# Fitting a nanobody to the helical face of a Tahibacter protein

How does a binder cover greasy side chains without leaving the polar groups beside them short of partners? That is the problem posed by this target, an antibiotic biosynthesis monooxygenase family protein from Tahibacter. Its mostly helical site mixes alanine, leucine and isoleucine with arginine, glutamine and glutamate.

Target sequence: MSADGEIHITIWEFQVPEEHREAFEKHYGPNGTWAALFRRGEGHLGTSLLRNTDAPGRYFTIDRWQSESHYAAFRQAYATQYQAIDQICEELTAGEHHIGTFIDIQ

Starting nanobody: EVQLVESGGGLVQAGGSLRLSCAASGSISSNGFLGWYRQAPGKQRVVVASIMDGGPPAYSNSVKGRFTISRDNAKNTVYLQMNSLKPEDTAVYYCWLHDGPGDEYWGQGTQVTVSS

Predicted complex (target, then binder):
């Protein structure tokens, strides 16, 4: 077992105009562009996309990493790709808010 | 080490089409992250399109519906089909490949000029 047992979670919230929701879900879902990029990072454990049932157009993404160090290394190693996808995908959203980073308490 | 060579640029009238090719030499992973960027005179280099295994192709808003990115793994080549070209598409187009952490490669660029 690795000594890095504290699962690191990042959560983002998005506001998505109706005309962009289909494309947004395609890119941000677990089989989308972001998930495909994240899977290249060592220690990535999965991506969830949540649609708010009471407020259409509000979404959360939840990304799980084996540790904070794994996430930091990914951000350094894939910075150019991250920026490219971010540039393309920011056109889909009206707002983006970093909710925070968390440790999954056992 | 990987070298990327773009081809297929040129002069074309508005409304026309061009197909850019980017051939990679050397050893690369078949699941590499590939893309096209462009740089218009006096402007920053910006992403146009990208493709990677396990995800859909992604396009900047300015080219959606007009440009198509594709790859041929057998030929180690990525393509950009550019239809309905506009004068604002005039730029040097660069092929780009990320083949793993720290392994990022750029081509030397190919000029695309769209006249009205």
């Amino acid at each position: 077992m690795s000594a890095d047992g504290e699962i690191h979670i990042t959560i983002w919230e998005f506001q998505v105009p109706e005309e962009h929701r289909e494309a947004f879900e395609k890119h941000y879902g677990p089989n989308g562009t972001w998930a495909a990029l994240f899977r290249r990072g060592e220690g990535h454990l999965g991506t969830s996309l949540l649609r708010n049932t009471d407020a259409p157009g509000r979404y959360f993404t939840i990304d799980r990493w084996q540790s904070e160090s794994h996430y930091a290394a990914f951000r350094q190693a894939y910075a150019t790709q991250y920026q490219a996808i971010d540039q393309i995908c920011e056109e889909l959203t009206a707002g983006e808010h970093h909710i925070g980073t968390f440790i999954d308490i056992q | 080490e990987v070298q990327l060579v773009e081809s297929g640029g040129g002069l074309v009238q508005a409304g026309g089409s061009l197909r850019l090719s980017c051939a990679a030499s050397g050893s690369i992973s078949s699941n590499g992250f590939l893309g096209w960027y462009r740089q218009a005179p006096g402007k920053q280099r910006v992403v146009v399109a990208s493709i990677m295994d396990g995800g859909p192709p992604a396009y900047s808003n300015s080219v959606k519906g007009r440009f198509t990115i594709s790859r041929d793994n057998a030929k180690n080549t990525v393509y950009l089909q550019m239809n309905s070209l506009k004068p604002e598409d005039t730029a040097v187009y660069y092929c780009w490949l990320h083949d793993g952490p720290g392994d990022e490669y750029w081509g030397q660029g190919t000029q695309v000029t769209v006249s009205s």

All structures here are computed, and every binding effect is a model's judgment of the interface rather than a measurement. Residues are numbered sequentially along each chain, not by an antibody scheme. Each mutant is built on and compared with the baseline, the best design so far.

## N31→D, P56→E and E104→L

Q: The binder's N31 (CDR1) hydrogen-bonds through its backbone to target R40, P56 (CDR2) rests on target K26, G32 and T33, and E104 (CDR3) hydrogen-bonds to target T80. With these substitutions, is binding tighter, looser or the same?

A: Looser, by prediction. No reliable pose emerges, so the loss cannot be traced to any one substitution.

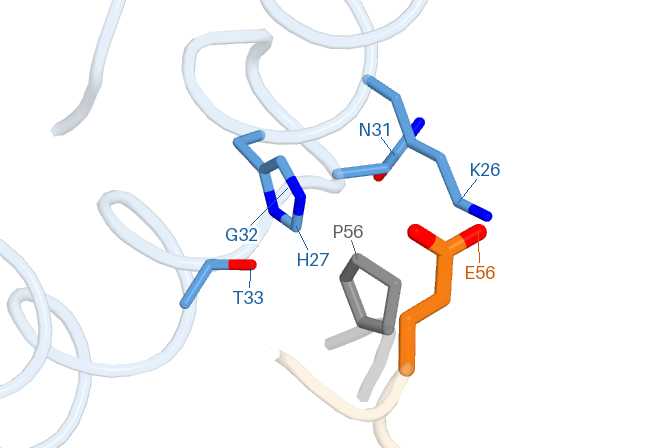
P56→E overlaid on the baseline pose, with the old side chain gray, the new one orange, and target K26, H27, N31, G32 and T33 blue. Dashes in these pictures mark polar contacts in a single prediction; some don't hold up in repeat predictions, and the text doesn't count them.

## G54→D and P56→H

Q: In CDR2, the G54 backbone hydrogen-bonds to target R39, while P56 lies against target K26, G32 and T33. Weaker or stronger: the binder with G54→D and P56→H?

A: Predicted to be weaker. Its placement is uncertain, but glycine and proline both have unusual backbone preferences, so replacing them may reshape the loop.

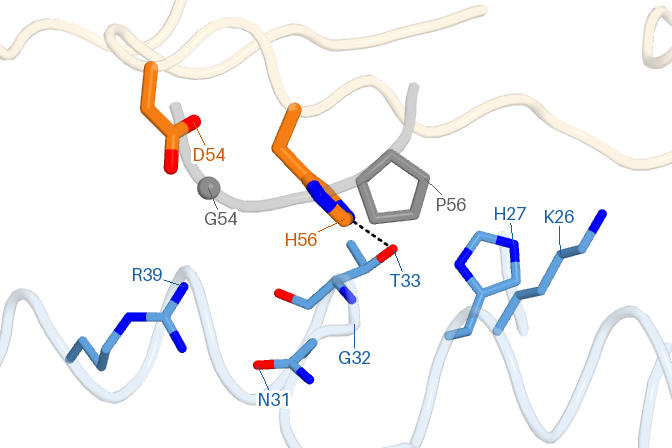
P56→H and G54→D with target K26, H27, N31, G32, T33 and R39.

## D53→F

Q: D53 in CDR2 only grazes target A36 and R40. How does D53→F compare with the baseline?

A: It is expected to underperform. There is no dependable pose, though a large nonpolar ring may suit the arginine's surroundings less well than a small polar group.

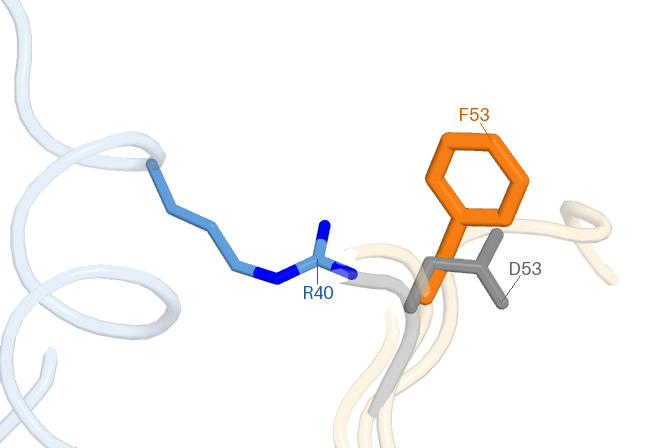
D53→F beside target R40.

## P101→R

Q: P101 in CDR3 sits against target A77 and Y78. Can the P101→R mutant out-bind the baseline?

A: No, it is predicted to fall short. Its contacts are unresolved; a flexible, charged side chain may cover this patch less well than a ring.

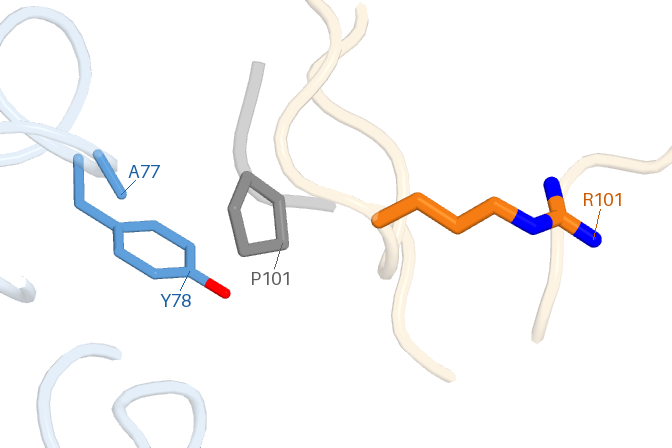
P101→R overlaid on the baseline pose, near target A77 and Y78.

## Y59→R

Q: Y59 in CDR2 brushes target I88. Is Y59→R affinity-enhancing, affinity-reducing or neutral?

A: Affinity-reducing, according to the model. The mutant cannot be placed reliably, and so faint an original contact does not explain the loss.

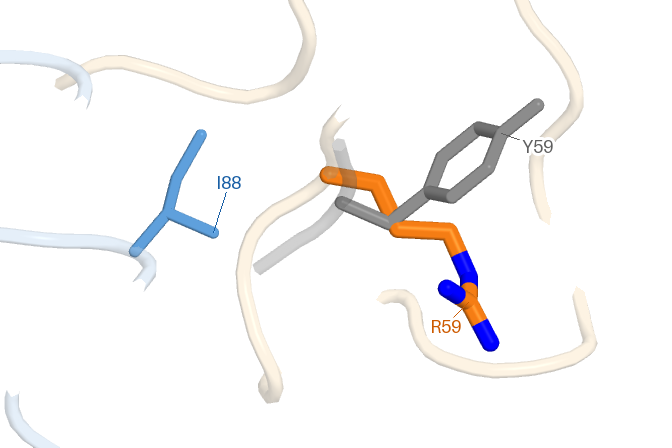
Y59→R beside target I88.

## G55→A and A58→L

Q: In CDR2, G55 skims target N31, G32 and A36, and A58 touches target I88. With G55→A and A58→L, would the complex be more or less stable?

A: More stable, as computed, and both substitutions enter the baseline. A55 meets target T33, and L58 spans target H27, T33, I85 and I88. Binder P56 gains target H27, while binder G54 loses its bond to target R39. Fuller nonpolar packing probably outweighs that loss, though neither substitution is tested alone.

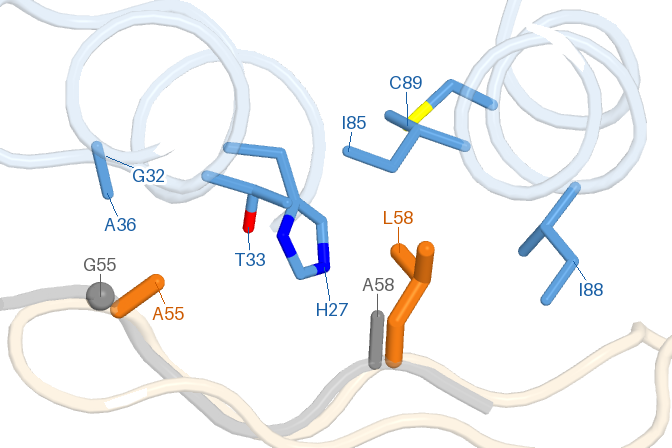
A58→L and G55→A among target H27, G32, T33, A36, I85, I88 and C89.

## F33→R, L58→S and W96→L

Q: F33 in CDR1 covers target Q81 and I85, L58 spans target H27, T33, I85 and I88, and W96 in CDR3 lies on target T80 and Q81. What is the verdict on these substitutions: tighter, looser or the same?

A: Far looser in the prediction, with no trustworthy pose. Shrinking or charging several hydrophobic side chains at once probably removes much of the packing.

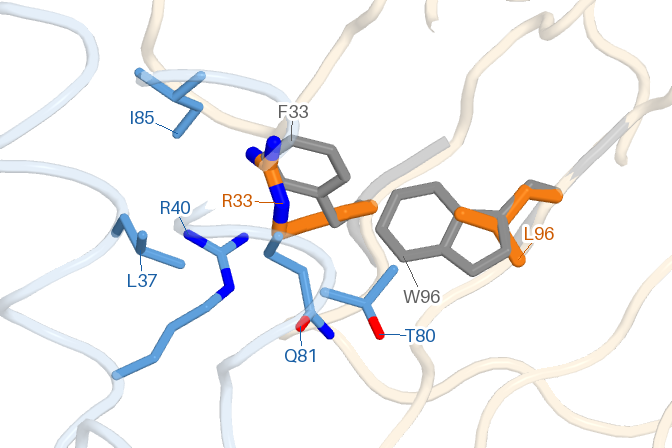
F33→R and W96→L overlaid on the baseline pose, with target L37, R40, T80, Q81 and I85.

## F33→M

Q: The binder's F33 ring presses against target Q81 and I85. Is binding weaker or stronger with F33→M?

A: Stronger, the model predicts, and M33 is carried forward. It keeps the same partners, and its flexibility may let the surfaces settle together. Binder N31 now packs against target R40, which also bonds to the binder's D53 backbone. Binder W96 reaches target A84, although binder E104 loses its hydrogen bond to target T80.

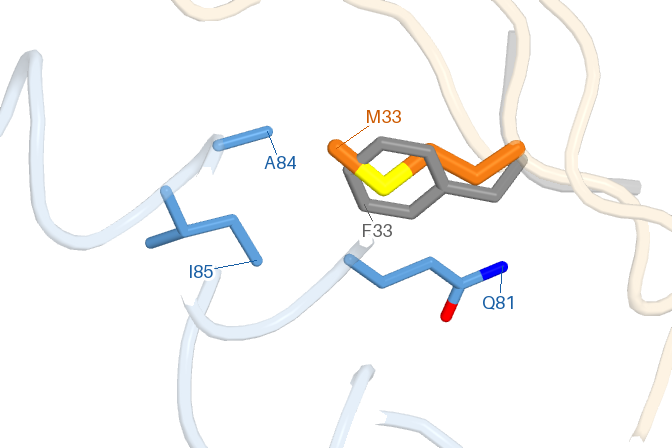
F33→M with target Q81, A84 and I85.

## E104→Q

Q: Binder E104 still leans on target T80. How does E104→Q fare against the baseline?

A: It is expected to outperform it, and becomes the new baseline. Q104 hardly reaches target T80, and binder H98 loses a backbone bond to target Q81. These contacts do not explain the gain; perhaps shedding an unpaired charge helps.

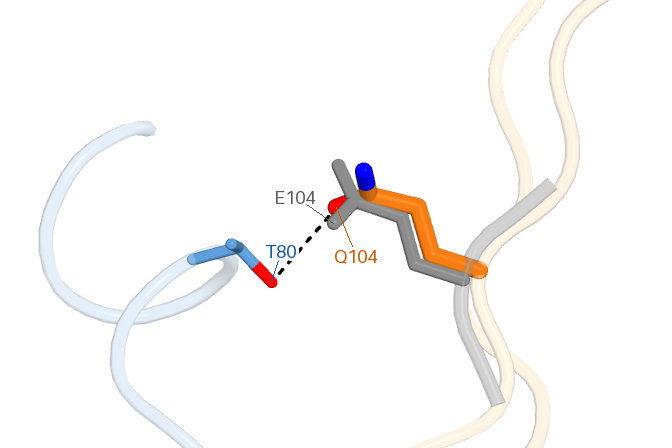
E104→Q beside target T80.

## L58→R

Q: Binder L58 nestles among target H27, I85 and I88. Can L58→R out-bind the baseline?

A: No, its predicted binding falls far short. No credible pose results, but burying a charge against isoleucines would probably be costly.

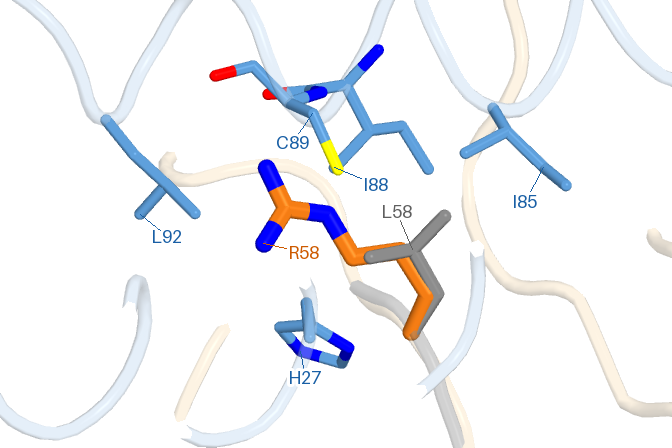
L58→R overlaid on the baseline pose, among target H27, I85, I88, C89 and L92.

## M52→Y, L58→W and Q104→S

Q: M52 in CDR2 contacts target T33, A36, L37 and R40, L58 meets target H27, I85 and I88, and Q104 grazes target T80. Do these substitutions enhance affinity, reduce it or leave it alone?

A: They sharply reduce predicted affinity, and the pose is uncertain. The aromatic rings may crowd occupied space, though the serine could also contribute.

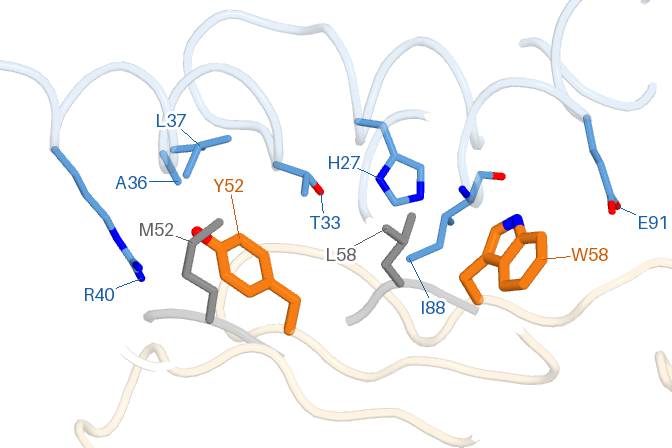
M52→Y and L58→W with target H27, T33, A36, L37, R40, I88 and E91.

## D53→N

Q: Binder D53 hydrogen-bonds through its backbone to target R40. Would D53→N make the complex more or less stable?

A: About equally stable in the model, so D53 stays. The backbone bond survives, and binder L58 picks up target C89. The negative charge appears dispensable, even beside an arginine.

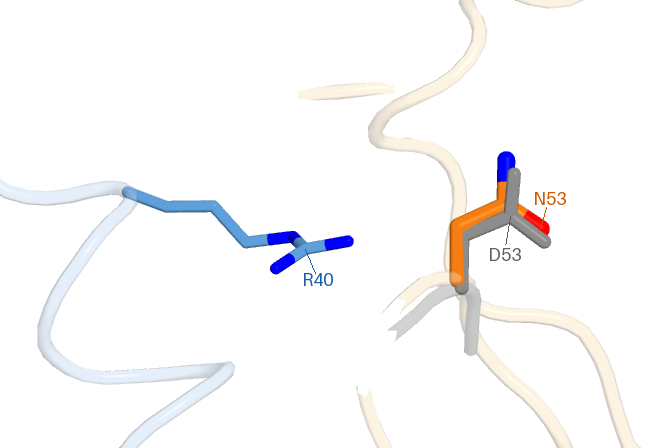
D53→N beside target R40.

## N31→W, D53→F and P57→N

Q: Binder N31 and D53 make backbone bonds to target R40, N31 also packs against it, and P57 in CDR2 brushes target H27. With these substitutions, is binding tighter, looser or the same?

A: Looser, as modelled. The backbone bonds and the light touch at position 57 persist, but W31 does not pack against target R40. Since D53→F is unfavorable alone in the starting design, it may contribute here too.

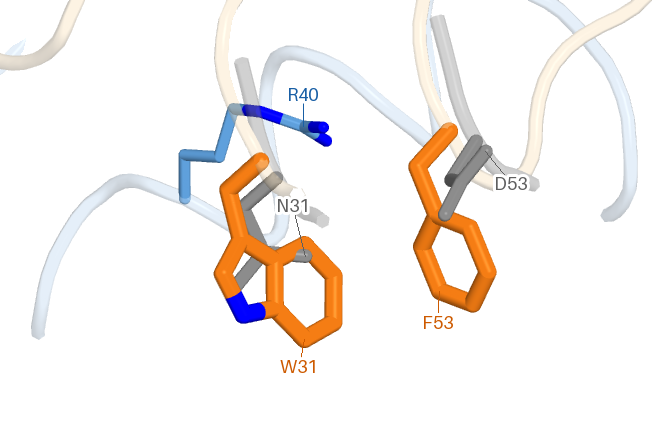
D53→F and N31→W around target R40.

## H98→D, D99→Q and P101→Y

Q: In CDR3, H98 touches and hydrogen-bonds to target Q81, D99 has no lasting partner, and P101 rests on target A77 and Y78. Weaker or stronger with all three replaced?

A: Stronger by prediction, and all three join the baseline. D98 contacts target T80 and Q81, bonding to the latter through backbone and side chain. Q99 skims target Y78 and Q81. Y101 keeps proline's partners and adds a backbone-to-backbone bond with target A77. Binder N31 gains bonds to target Y78 and Q81, while binder W96 leaves Q81. The richer hydrogen bonding plausibly explains the gain, but the credit belongs to the set.

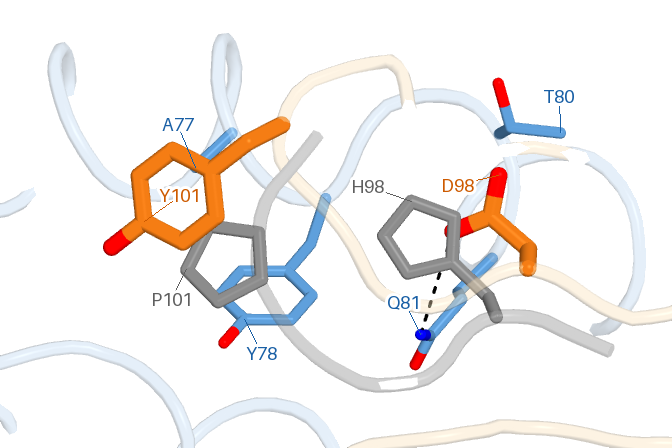
H98→D and P101→Y with target A77, Y78, T80 and Q81.

## N31→I, G54→H and Q99→N

Q: Binder N31 bonds to target R40, Y78 and Q81. G54 lightly touches the target's N31, G32, A36 and R39, and Q99 skims target Y78 and Q81. How does this mutant compare with the baseline?

A: It is expected to underperform badly. I31 and N99 have no lasting contacts, and H54 only grazes target N31 and A36. Binder P56 loses target G32, and binder L58 trades target C89 for T33. CDR1 and CDR2 may both have shifted, but no single cause is isolated.

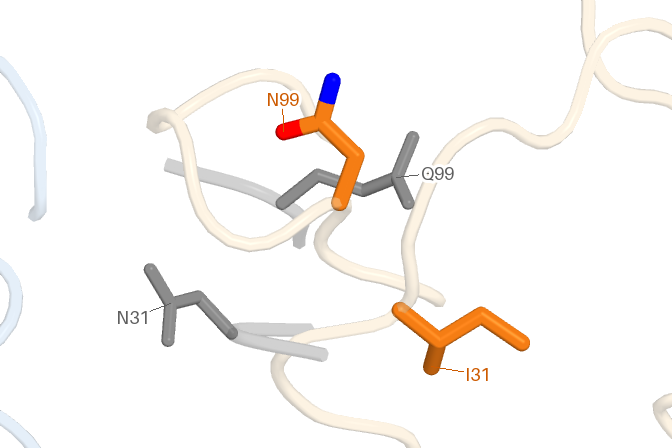
N31→I and Q99→N, with the baseline overlaid on the mutant's pose and no target residue near enough to draw.

## G32→Y

Q: The binder's G32, in CDR1, makes glancing contact with target R40 and Q81. Can G32→Y out-bind the baseline?

A: No, the prediction is a tie, and glycine stays. Y32 bonds to target R40 through its backbone, so the ring itself seems to add little.

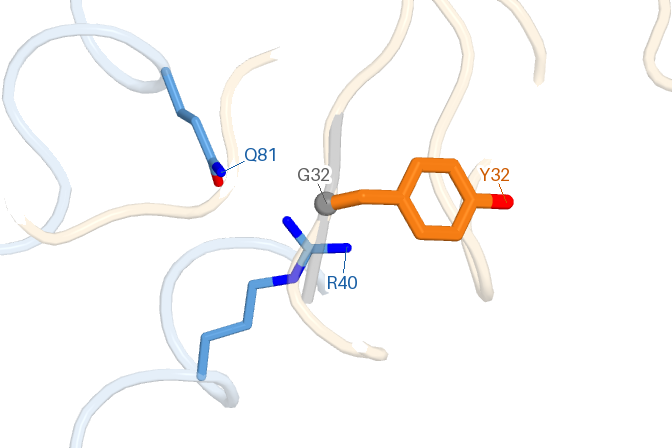
Binder G32→Y with target R40 and Q81.

## M52→Y

Q: Binder M52 now lies against target A36, L37 and R40. Is M52→Y alone affinity-enhancing, affinity-reducing or neutral?

A: Affinity-reducing, as computed. Y52 hydrogen-bonds to the backbone of target T33 and contacts target T33, A36, R40 and I85. However, it misses target L37, and binder L58 loses target C89. The new bond apparently cannot make up for methionine's pliable fit.

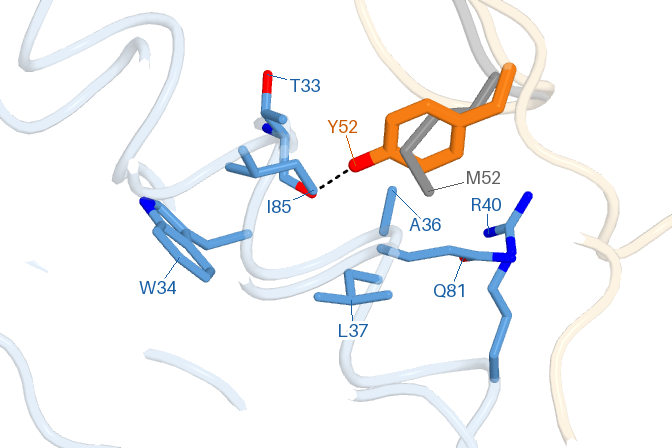
M52→Y among target T33, W34, A36, L37, R40, Q81 and I85.

## N31→Y

Q: Binder N31 packs against target R40 and Y78, and bonds to both and to target Q81. With N31→Y, would the complex be more or less stable?

A: About equally stable, by prediction, so asparagine stays. Y31 keeps the packing with target R40 and the backbone bond to target Q81. The other contacts disappear, suggesting that they are dispensable or compensated for.

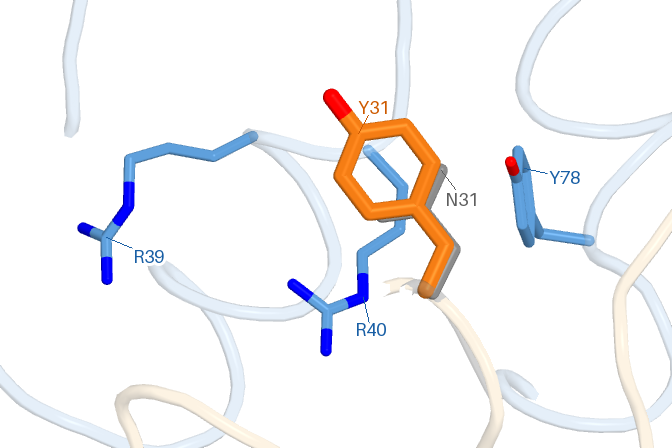
Binder N31→Y with target R39, R40 and Y78.

## A55→I, W96→Q and G102→T

Q: Binder A55 touches target T33, W96 covers target T80 and A84, and G102 in CDR3 brushes target A77. What is the verdict: tighter, looser or the same?

A: Looser in the model, so the baseline stands. I55 still meets target T33, but Q96 and T102 lose touch with the target. Although binder D98 gains hydrogen bonds, binder N31, M52 and P56 each lose some packing. Removing tryptophan's broad surface is a plausible cause, though it is not tested alone.

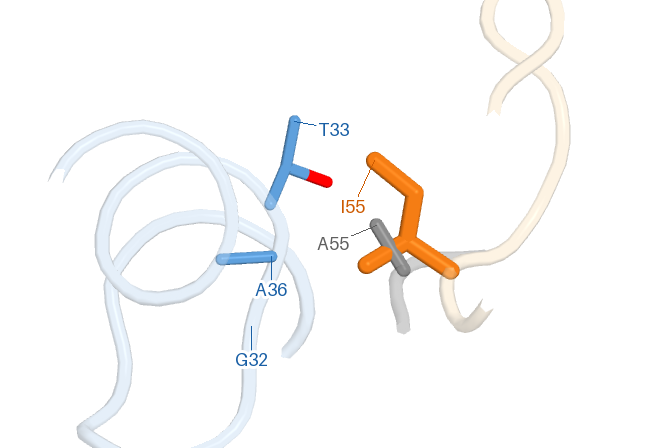
A55→I with target G32, T33 and A36.

## What this target wants from a binder

The best design carries F33→M, G55→A, A58→L, H98→D, D99→Q, P101→Y and E104→Q. It is predicted to bind far better than the starting nanobody, with a confidently modelled interface.

Final sequence: EVQLVESGGGLVQAGGSLRLSCAASGSISSNGMLGWYRQAPGKQRVVVASIMDGAPPLYSNSVKGRFTISRDNAKNTVYLQMNSLKPEDTAVYYCWLDQGYGDQYWGQGTQVTVSS

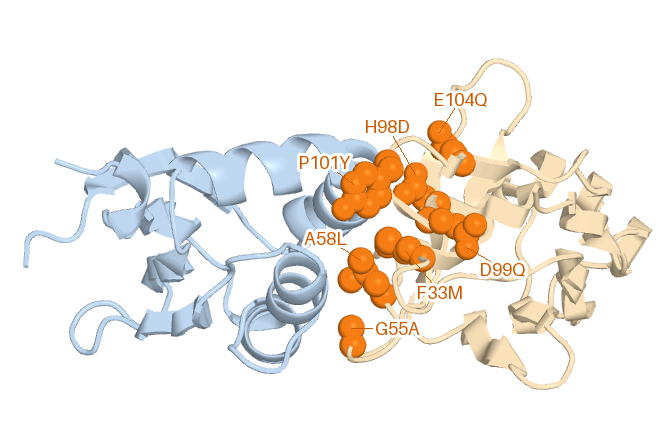
The whole final complex, with the target pale blue, the binder pale orange and side chains that differ from the start as orange spheres.

The predictions favor medium-sized, nonaromatic hydrophobic side chains at the heart of the interface: M33 on target Q81 and I85, M52 on target A36, L37 and R40, and L58 among target H27, I85, I88 and C89. Binder A55 and P56 extend the packing over target K26, H27, G32 and T33. Framework V47 meets target Q87 and I88, and framework N61 bonds to target E91, though neither is varied.

Along target A77 to A84, the favored combination is aromatic W96 and Y101 with hydrogen-bonding D98, and glutamine is preferred to glutamate at binder position 104. Binder positions 31 and 53 bond to target R40 through their backbones. Asparagine or tyrosine serves at 31, and a small polar residue, charged or not, at 53.

The predictions disfavor arginine at binder positions 59, 101 and especially 58, tyrosine at 52, and phenylalanine at 53. Replacing binder G54, P56 or W96 also looks risky, although that evidence comes only from combined substitutions.